# Side-chain preferences of a nanobody directed at BUB3.3

A tryptophan in a surface loop marks the site considered here on the mitotic checkpoint protein BUB3.3 of Arabidopsis thaliana. It shares the site with other nonpolar residues and several acidic ones.

Target sequence: MSGDRLEFENPIEDAVSRLRFSPQSNNLLVASWDSYLRLYDVESSSLSLELNSQAALLDCCFENESTSFTSGSDGFIRRYDLNAGTVDTIGRHDDISTSIVYSYEKGEVISTGFDEKIKFWDTRQRESLVFSTDAGGAVGCVTVSGNNLVVCVDASMHIYDLRNLDEAFQSYASQVEVPIRCITSVPYSRGYAVGSVDGRVAVDFPNTSCSSEIKYSFRCHPKSRNGRLDGVCINAIEFSPCGSGTFVTGDNEGYVISWNAKSRRRLNELPRYSNSIASLAFDHTGELLAIASSHTYQDAKEKEEAPQVFIHRL

Starting nanobody (VHH): QVQLQESGGGLVQPGGSLRLSCAASGFTFSTYAMSWVRQAPGEGREWVSSISWSGGSTYYADSVKGRFTIARDNVKNTLYLLMDSLKSDDTAVYYCAKHSYGLPWSRFDYWGQGTQVTVSS

Structure prediction before any mutation:
Amino acid sequence: MSGDRLEFENPIEDAVSRLRFSPQSNNLLVASWDSYLRLYDVESSSLSLELNSQAALLDCCFENESTSFTSGSDGFIRRYDLNAGTVDTIGRHDDISTSIVYSYEKGEVISTGFDEKIKFWDTRQRESLVFSTDAGGAVGCVTVSGNNLVVCVDASMHIYDLRNLDEAFQSYASQVEVPIRCITSVPYSRGYAVGSVDGRVAVDFPNTSCSSEIKYSFRCHPKSRNGRLDGVCINAIEFSPCGSGTFVTGDNEGYVISWNAKSRRRLNELPRYSNSIASLAFDHTGELLAIASSHTYQDAKEKEEAPQVFIHRL
Amino acid sequence: QVQLQESGGGLVQPGGSLRLSCAASGFTFSTYAMSWVRQAPGEGREWVSSISWSGGSTYYADSVKGRFTIARDNVKNTLYLLMDSLKSDDTAVYYCAKHSYGLPWSRFDYWGQGTQVTVSS
């Protein structure tokens, strides 16, 4: 296993759902099904706080260095004051809330849930819920980039213009043609990279006017004669912020693989982790990669050893 | 104290219908996913159906899809299984199971005592 293992005051007792670095520092959020949101200062190698809730946490995001949010299995959207060490609820989905992101363009929190809604929250308002719209289906994953919000429903990307939310979303079919498990924005283009439940990656360019932006797809693992690595779900995909075209994938077999999207080459593979790779995150410089070795409950064949978080230096 | 009490089982002819109920107490029912699991004589346990905490998301084993309907009433704290077009293969003890979270694919943490369903030709 590669990297330095993080230590926590309350050991992680169930799946890690999401890792996120601060966009401004090496503060790392760790969201877990054990109901804790944990904040870790990677630079000082110290745990900053652990805040317990009443539900499995399924996603998290930073607003800034002092405020973060989670989505939970009970549908509640929770706000965390990271300085005071407190948590409160700002609203709720009518079913499981699976994803949460922050839009700096709108100054709003955006959440999705199994109620097939996309909800927009502005905590500067007396009533935090400021807009709600249909996702067009059960949302599997979400990304926000500039003025675009993309929610994945099955094999499609549903693309919303944050400047014109009253208009219907555009539907774009991914090349993977099977359910999308994870999505990230390509940092140097208007493209998106997706990982599928069957082990494929696609780089797509919805609504591109640039003739050099040519979509492509590939399998992360060669087909095995016995089919062992065939259909291995890609749980996480993340680009390095440094613009080199480097991105990483994490899968249900515990592999972390780096790729270059510009040259379309496989770069490196880390030693296999004991659990599935549930989440990956680059720090804001691209020098650190946080890795969650954890079951995801998405595949009955997953190992369920103790979840662990590692920091790998690049 | 978590308690799950199944009822509604019985003897039915092939092609018939039954409605199972599970009364839940000792926890906040409306925050947890629930499932039905069955066990035929001499067999292992077989997952039948699951439902999210709100009832908005439902899941079925292939063997029962299109014939069974899971439902919940979060006001009455009751889980239901509506079984139509019953076959002899459906003969089993049916258990109500509570998940650890509101997600229908999380672990089970508590089980009821079961209710017998017998489909006789």

All structures are computed, and every statement about binding is inferred from them, not measured. Residues are numbered sequentially along each chain, without an antibody numbering scheme.

At the start, the binder's CDR2 serines S52, S54 and S57 hydrogen-bond to target D95, while W53 lies against target D74, R92, D94 and D95. In CDR3, Y101, L103, W105 and S106 surround the target's tryptophan, W33, and R107 forms salt bridges with target D14 and E304. Below, residues belong to the binder unless attributed to the target.

1. S30->T/T31->S, in CDR1, is predicted to be neutral. Neither original residue holds a steady contact. T30 gains a backbone hydrogen bond to target R92 and S31 grazes target D74, but S106 stops packing against target W33, as does R107 against target Y297. These changes may cancel, and the starting design is retained.

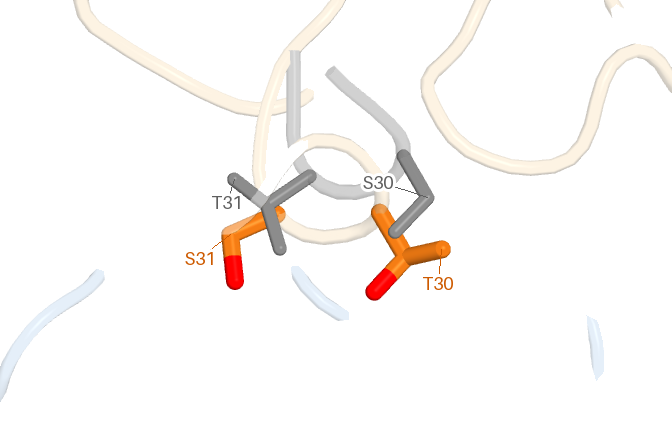
The S30->T/T31->S mutations, with old side chains in gray and new ones in orange; target residues, blue in close-ups, are too distant to appear here. Each close-up shows one of several predicted models, with close polar atoms joined by dashes; the text counts only contacts that most of the models share.

2. T31->S/F108->Y leaves predicted affinity about where it was. Position 31 stays free of steady contacts, and Y108 in CDR3 only brushes target Q298. The pose shifts and R107 loses its hold on target Y297 and E304, with no evident net cost. Neither mutation is kept.

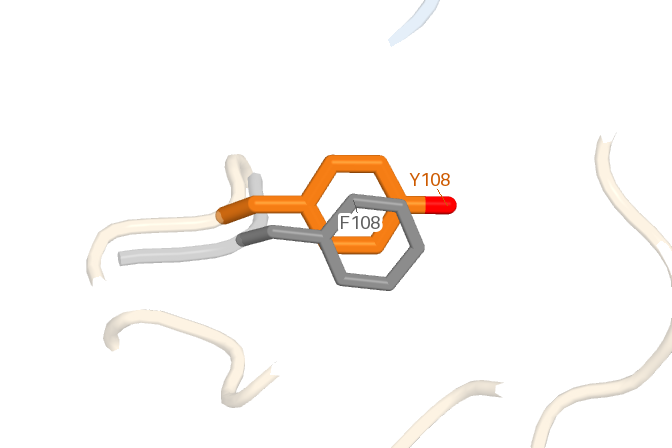
F108->Y, with no target residue near enough to draw.

3. S57->Y/Y59->F, in CDR2, is expected to reduce affinity and is discarded. Beforehand, S57 hydrogen-bonds to target D95 and Y59 skims target F114. The candidate cannot be placed reliably, so its contacts are unknown. Tyrosine may be too bulky at position 57, although the two mutations are not separated.

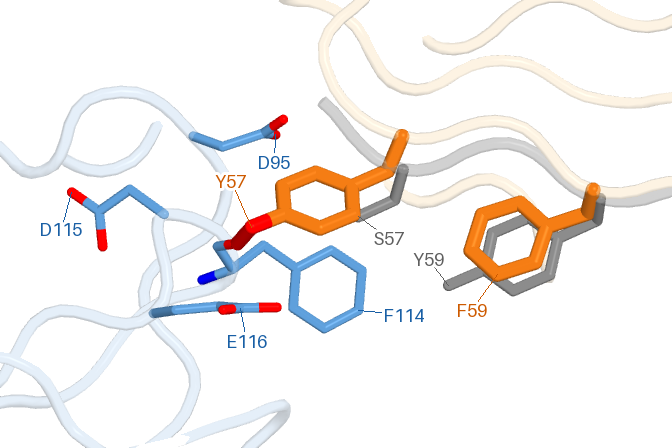
S57->Y/Y59->F beside target D95, F114, D115 and E116.

4. G56->K/L103->I comes out far ahead in the prediction and becomes the best design so far. In CDR2, a glycine that hardly reaches target D95 gives way to a lysine that forms a salt bridge with target D94. In CDR3, isoleucine keeps leucine's contacts with target W33, L58, S73 and I96. A positive charge beside an acidic loop is a plausible source of the gain, but isoleucine's different branching may also fit better.

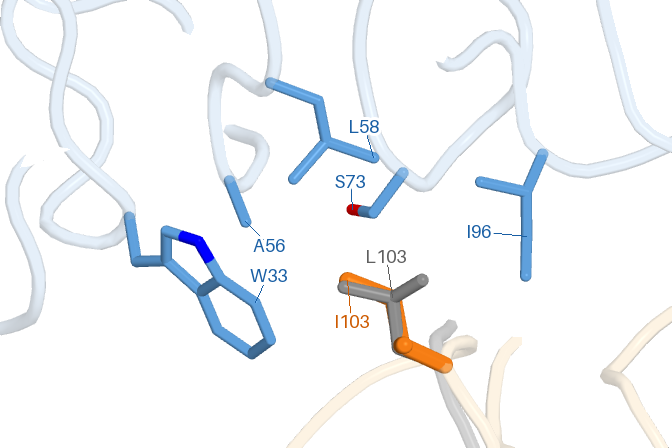
L103->I among target W33, A56, L58, S73 and I96.

5. Y59->W/I103->T/W105->L/S106->D/R107->W is predicted to be strongly deleterious and is not carried forward. It replaces three residues that rest on target W33, along with the arginine paired with target D14 and E304, and no dependable pose results. Less nonpolar surface and a more negative CDR3 probably suit this aromatic, acidic site poorly.

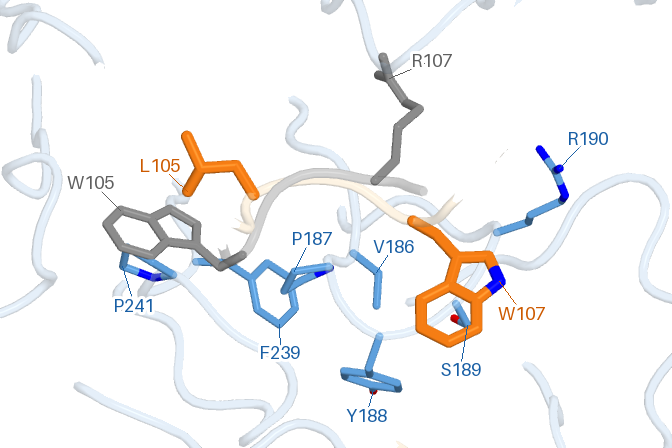
R107->W/W105->L, with the old binder laid onto the new pose, near target V186, P187, Y188, R190 and F239.

6. S52->Y/S54->V/Y101->L/W105->S falls far behind in the prediction and is rejected. The mutations remove the serine hydroxyls that bond to target D95, the tyrosine that bonds to target D14 and the W33 backbone, and the indole lying against target W33, F114 and Y297. The new placement is uncertain, and any of these losses could be responsible.

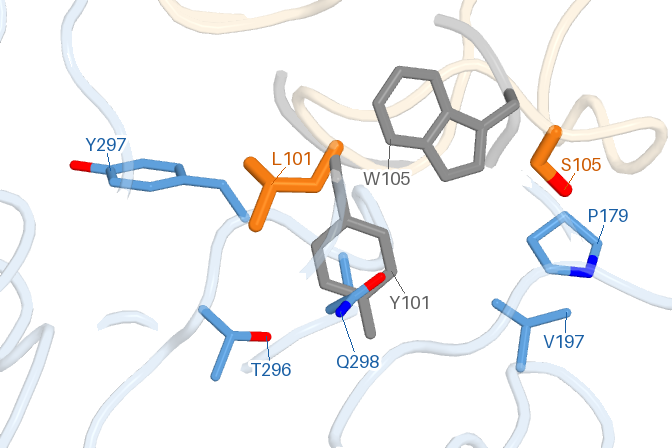
Y101->L/W105->S, with the old binder laid onto the new pose, near target P179, V197, T296, Y297 and Q298.

7. T31->S/K56->G/I103->F is probably deleterious in the prediction, so the best design so far stands. Glycine gives up the salt bridge to target D94, and S31 makes no steady contact. F103 keeps isoleucine's partners and adds target A56. Elsewhere, S57 gains a backbone hydrogen bond to target D95, while S106 leaves target W33. Either the lost charge or crowding by the ring could outweigh the added contacts.

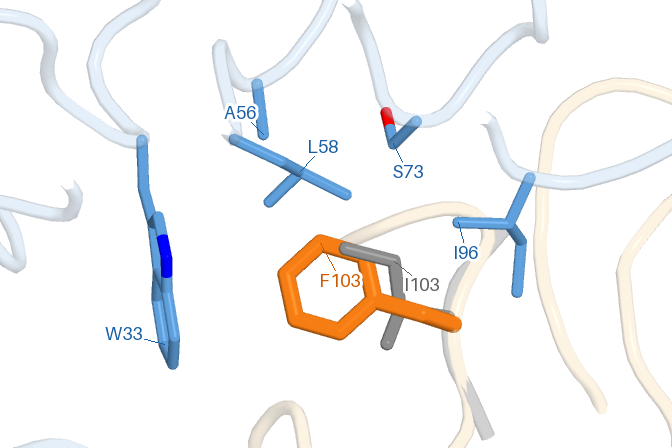
I103->F among target W33, A56, L58, S73 and I96.

8. T31->S/K56->G/Y59->W/S100->K/S106->A is expected to enhance affinity slightly, and all five mutations are carried forward. The bridge to target D94 is again lost, but W59 settles against target F114, and K100 in CDR3 takes over from R107 as the salt-bridge partner of target D14. A106 meets target W33 as serine did, suggesting that no hydroxyl is needed there, and S31 remains unengaged. The new packing, with added hydrogen bonds from W53 and S54 to target D95, may offset the loss of K56.

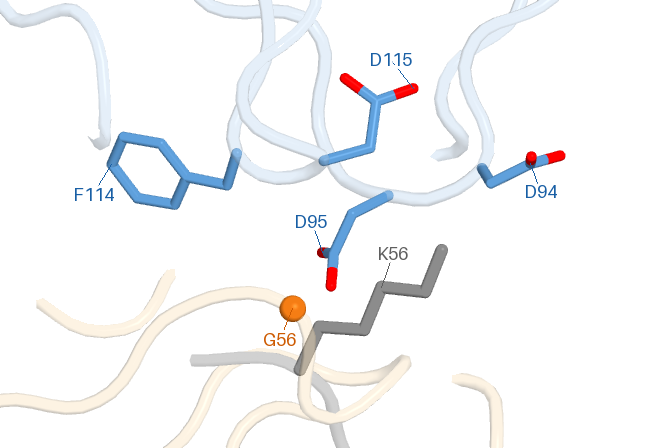
K56->G beside target D94, D95, F114 and D115.

9. S57->T/W59->F/I103->V comes out slightly behind in the prediction and is dropped. T57 stays against target F114 but hydrogen-bonds to target D95 instead of the F114 backbone. Both position 59 and P104 lose their packing with target F114, and the shorter V103 no longer reaches target L58. Looser nonpolar packing overall is a possible cause.

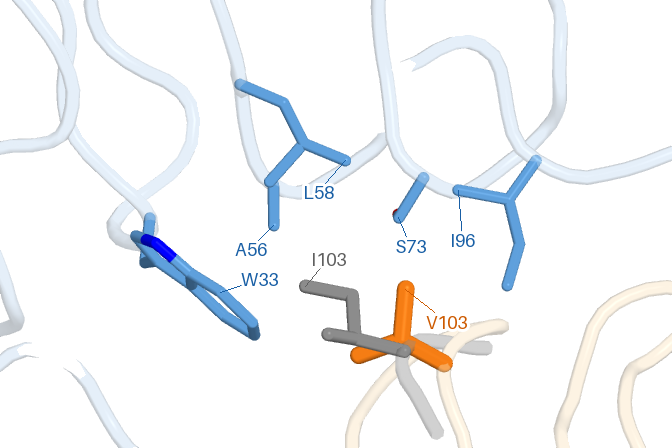
I103->V with target W33, A56, L58, S73 and I96.

10. G56->K/S57->V/W59->F/Y110->V is predicted to be beneficial and becomes the best design so far. This time K56 lies against target D115 without a salt bridge. V57 forgoes serine's hydrogen bond to the backbone of target F114 but still packs against that residue, as does F59, so phenylalanine can reach it in this setting. Position 110 in CDR3 has no steady contact before or after, and Y101 regains a hydrogen bond to the backbone of target W33. More nonpolar surroundings for target F114 may help, though no mutation is isolated.

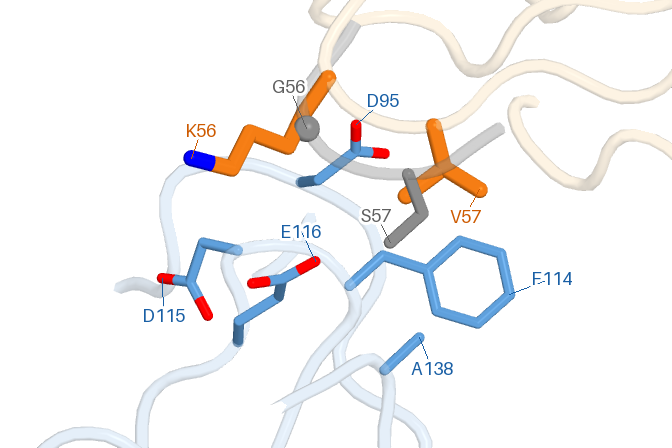
G56->K/S57->V beside target D95, F114, D115, E116 and A138.

11. G55->E, in CDR2, comes out level in the prediction and is not adopted. Like glycine, the glutamate only grazes target D95, which may be why an extra negative charge is tolerated. V57 gains contact with target A138, while the K100 bridge to target D14 and the Y101 bond to target W33 lapse.

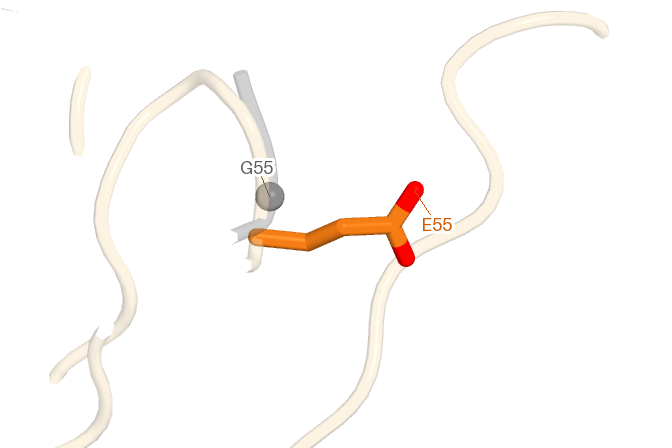
G55->E, with no target residue close enough to show.

12. K65->R is predicted to be neutral, and lysine stays. This framework position keeps its charge and has no steady target contact with either residue. Changes elsewhere, including a new R107 hydrogen bond to target H295 and lost W105 packing against target Y297, bring no net benefit.

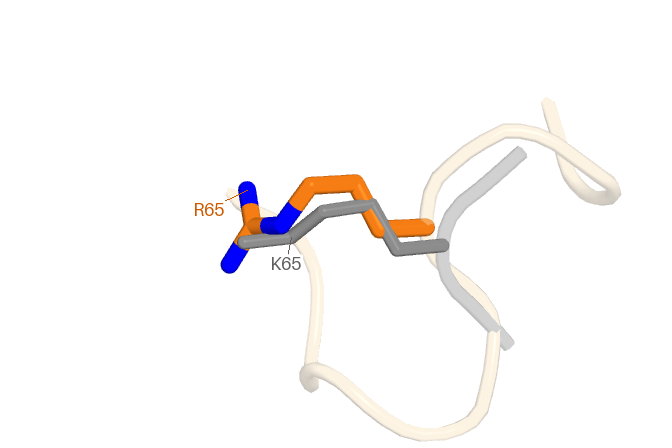
K65->R, with no target residue within drawing range.

13. F27->G, in CDR1, is expected to enhance affinity and is kept. Neither residue steadily touches the target, so direct contacts do not explain the result. Elsewhere, W53 reaches target I96, V57 reaches target A138, and Y101 gains a backbone hydrogen bond to target S73. Meanwhile K100 loses its bridge to target D14, Y101 its bond to target W33, and I103 its contact with target L58. Removing the ring may let the loops settle differently.

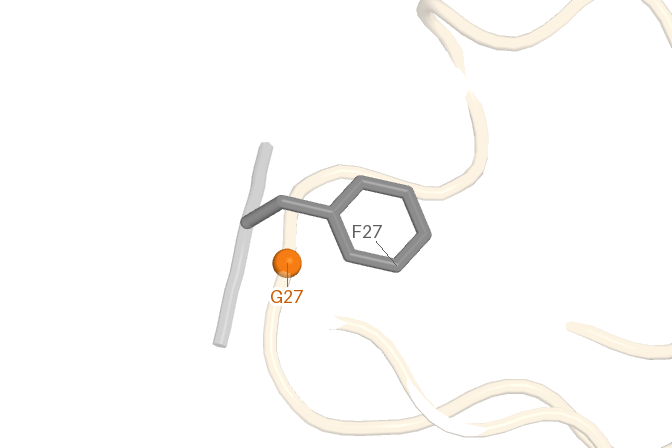
F27->G, with no target residue near enough to appear.

14. V57->P is predicted to be deleterious, so valine is retained. Proline keeps the contact with target F114 but not with target A138. K56 moves from target D115 into a salt bridge with target E116, and W53 and W105 leave target I96 as P104 reaches it. Proline's constrained backbone may distort CDR2 at a cost the new bridge does not repay.

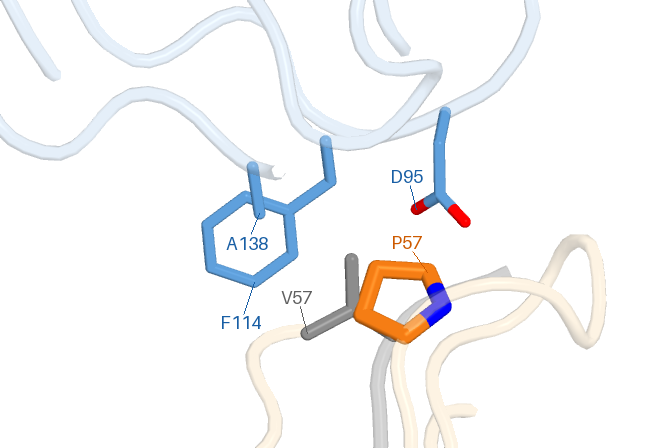
V57->P beside target D95, F114 and A138.

The best design overall is candidate 13, which has a confidently modelled interface and comes out far ahead of the start in the prediction. It carries F27->G/T31->S/G56->K/S57->V/Y59->F/S100->K/L103->I/S106->A/Y110->V.

Final sequence: QVQLQESGGGLVQPGGSLRLSCAASGGTFSSYAMSWVRQAPGEGREWVSSISWSGKVTFYADSVKGRFTIARDNVKNTLYLLMDSLKSDDTAVYYCAKHKYGIPWARFDVWGQGTQVTVSS

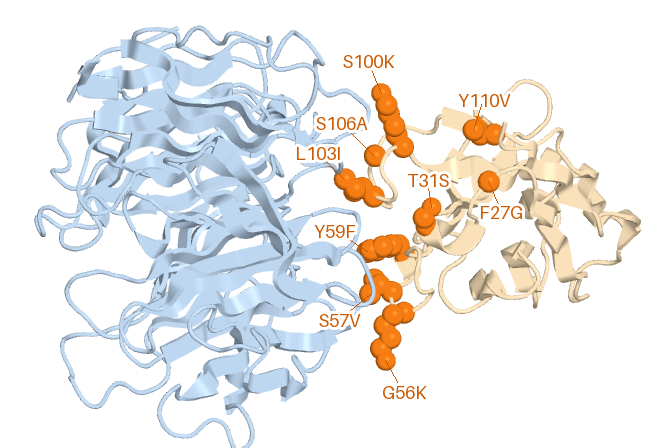
The whole final complex, with the target in pale blue, the binder in pale orange and the side chains that differ from the start as orange spheres.

The predictions favor a binder that surrounds target W33 with aromatic residues at 101 and 105, a branched aliphatic residue such as isoleucine at 103, and a small one at 106. Alongside these, Y101 hydrogen-bonds to target D14 and R107 pairs with target E304. In CDR2, they favor small hydroxyl side chains at 52 and 54 for target D95, with W53 between them, and nonpolar residues at 57 and 59 against target F114. Lysine at 56 appears to suit the neighboring acidic residues, though it is only tested in combination. Glycine at 27 is the one gain isolated by a single mutation, and presumably acts indirectly. The predictions argue against proline, and possibly a large ring, at 57, and most strongly against combined changes that strip the packing around target W33 together with the polar partners of the target's acidic residues.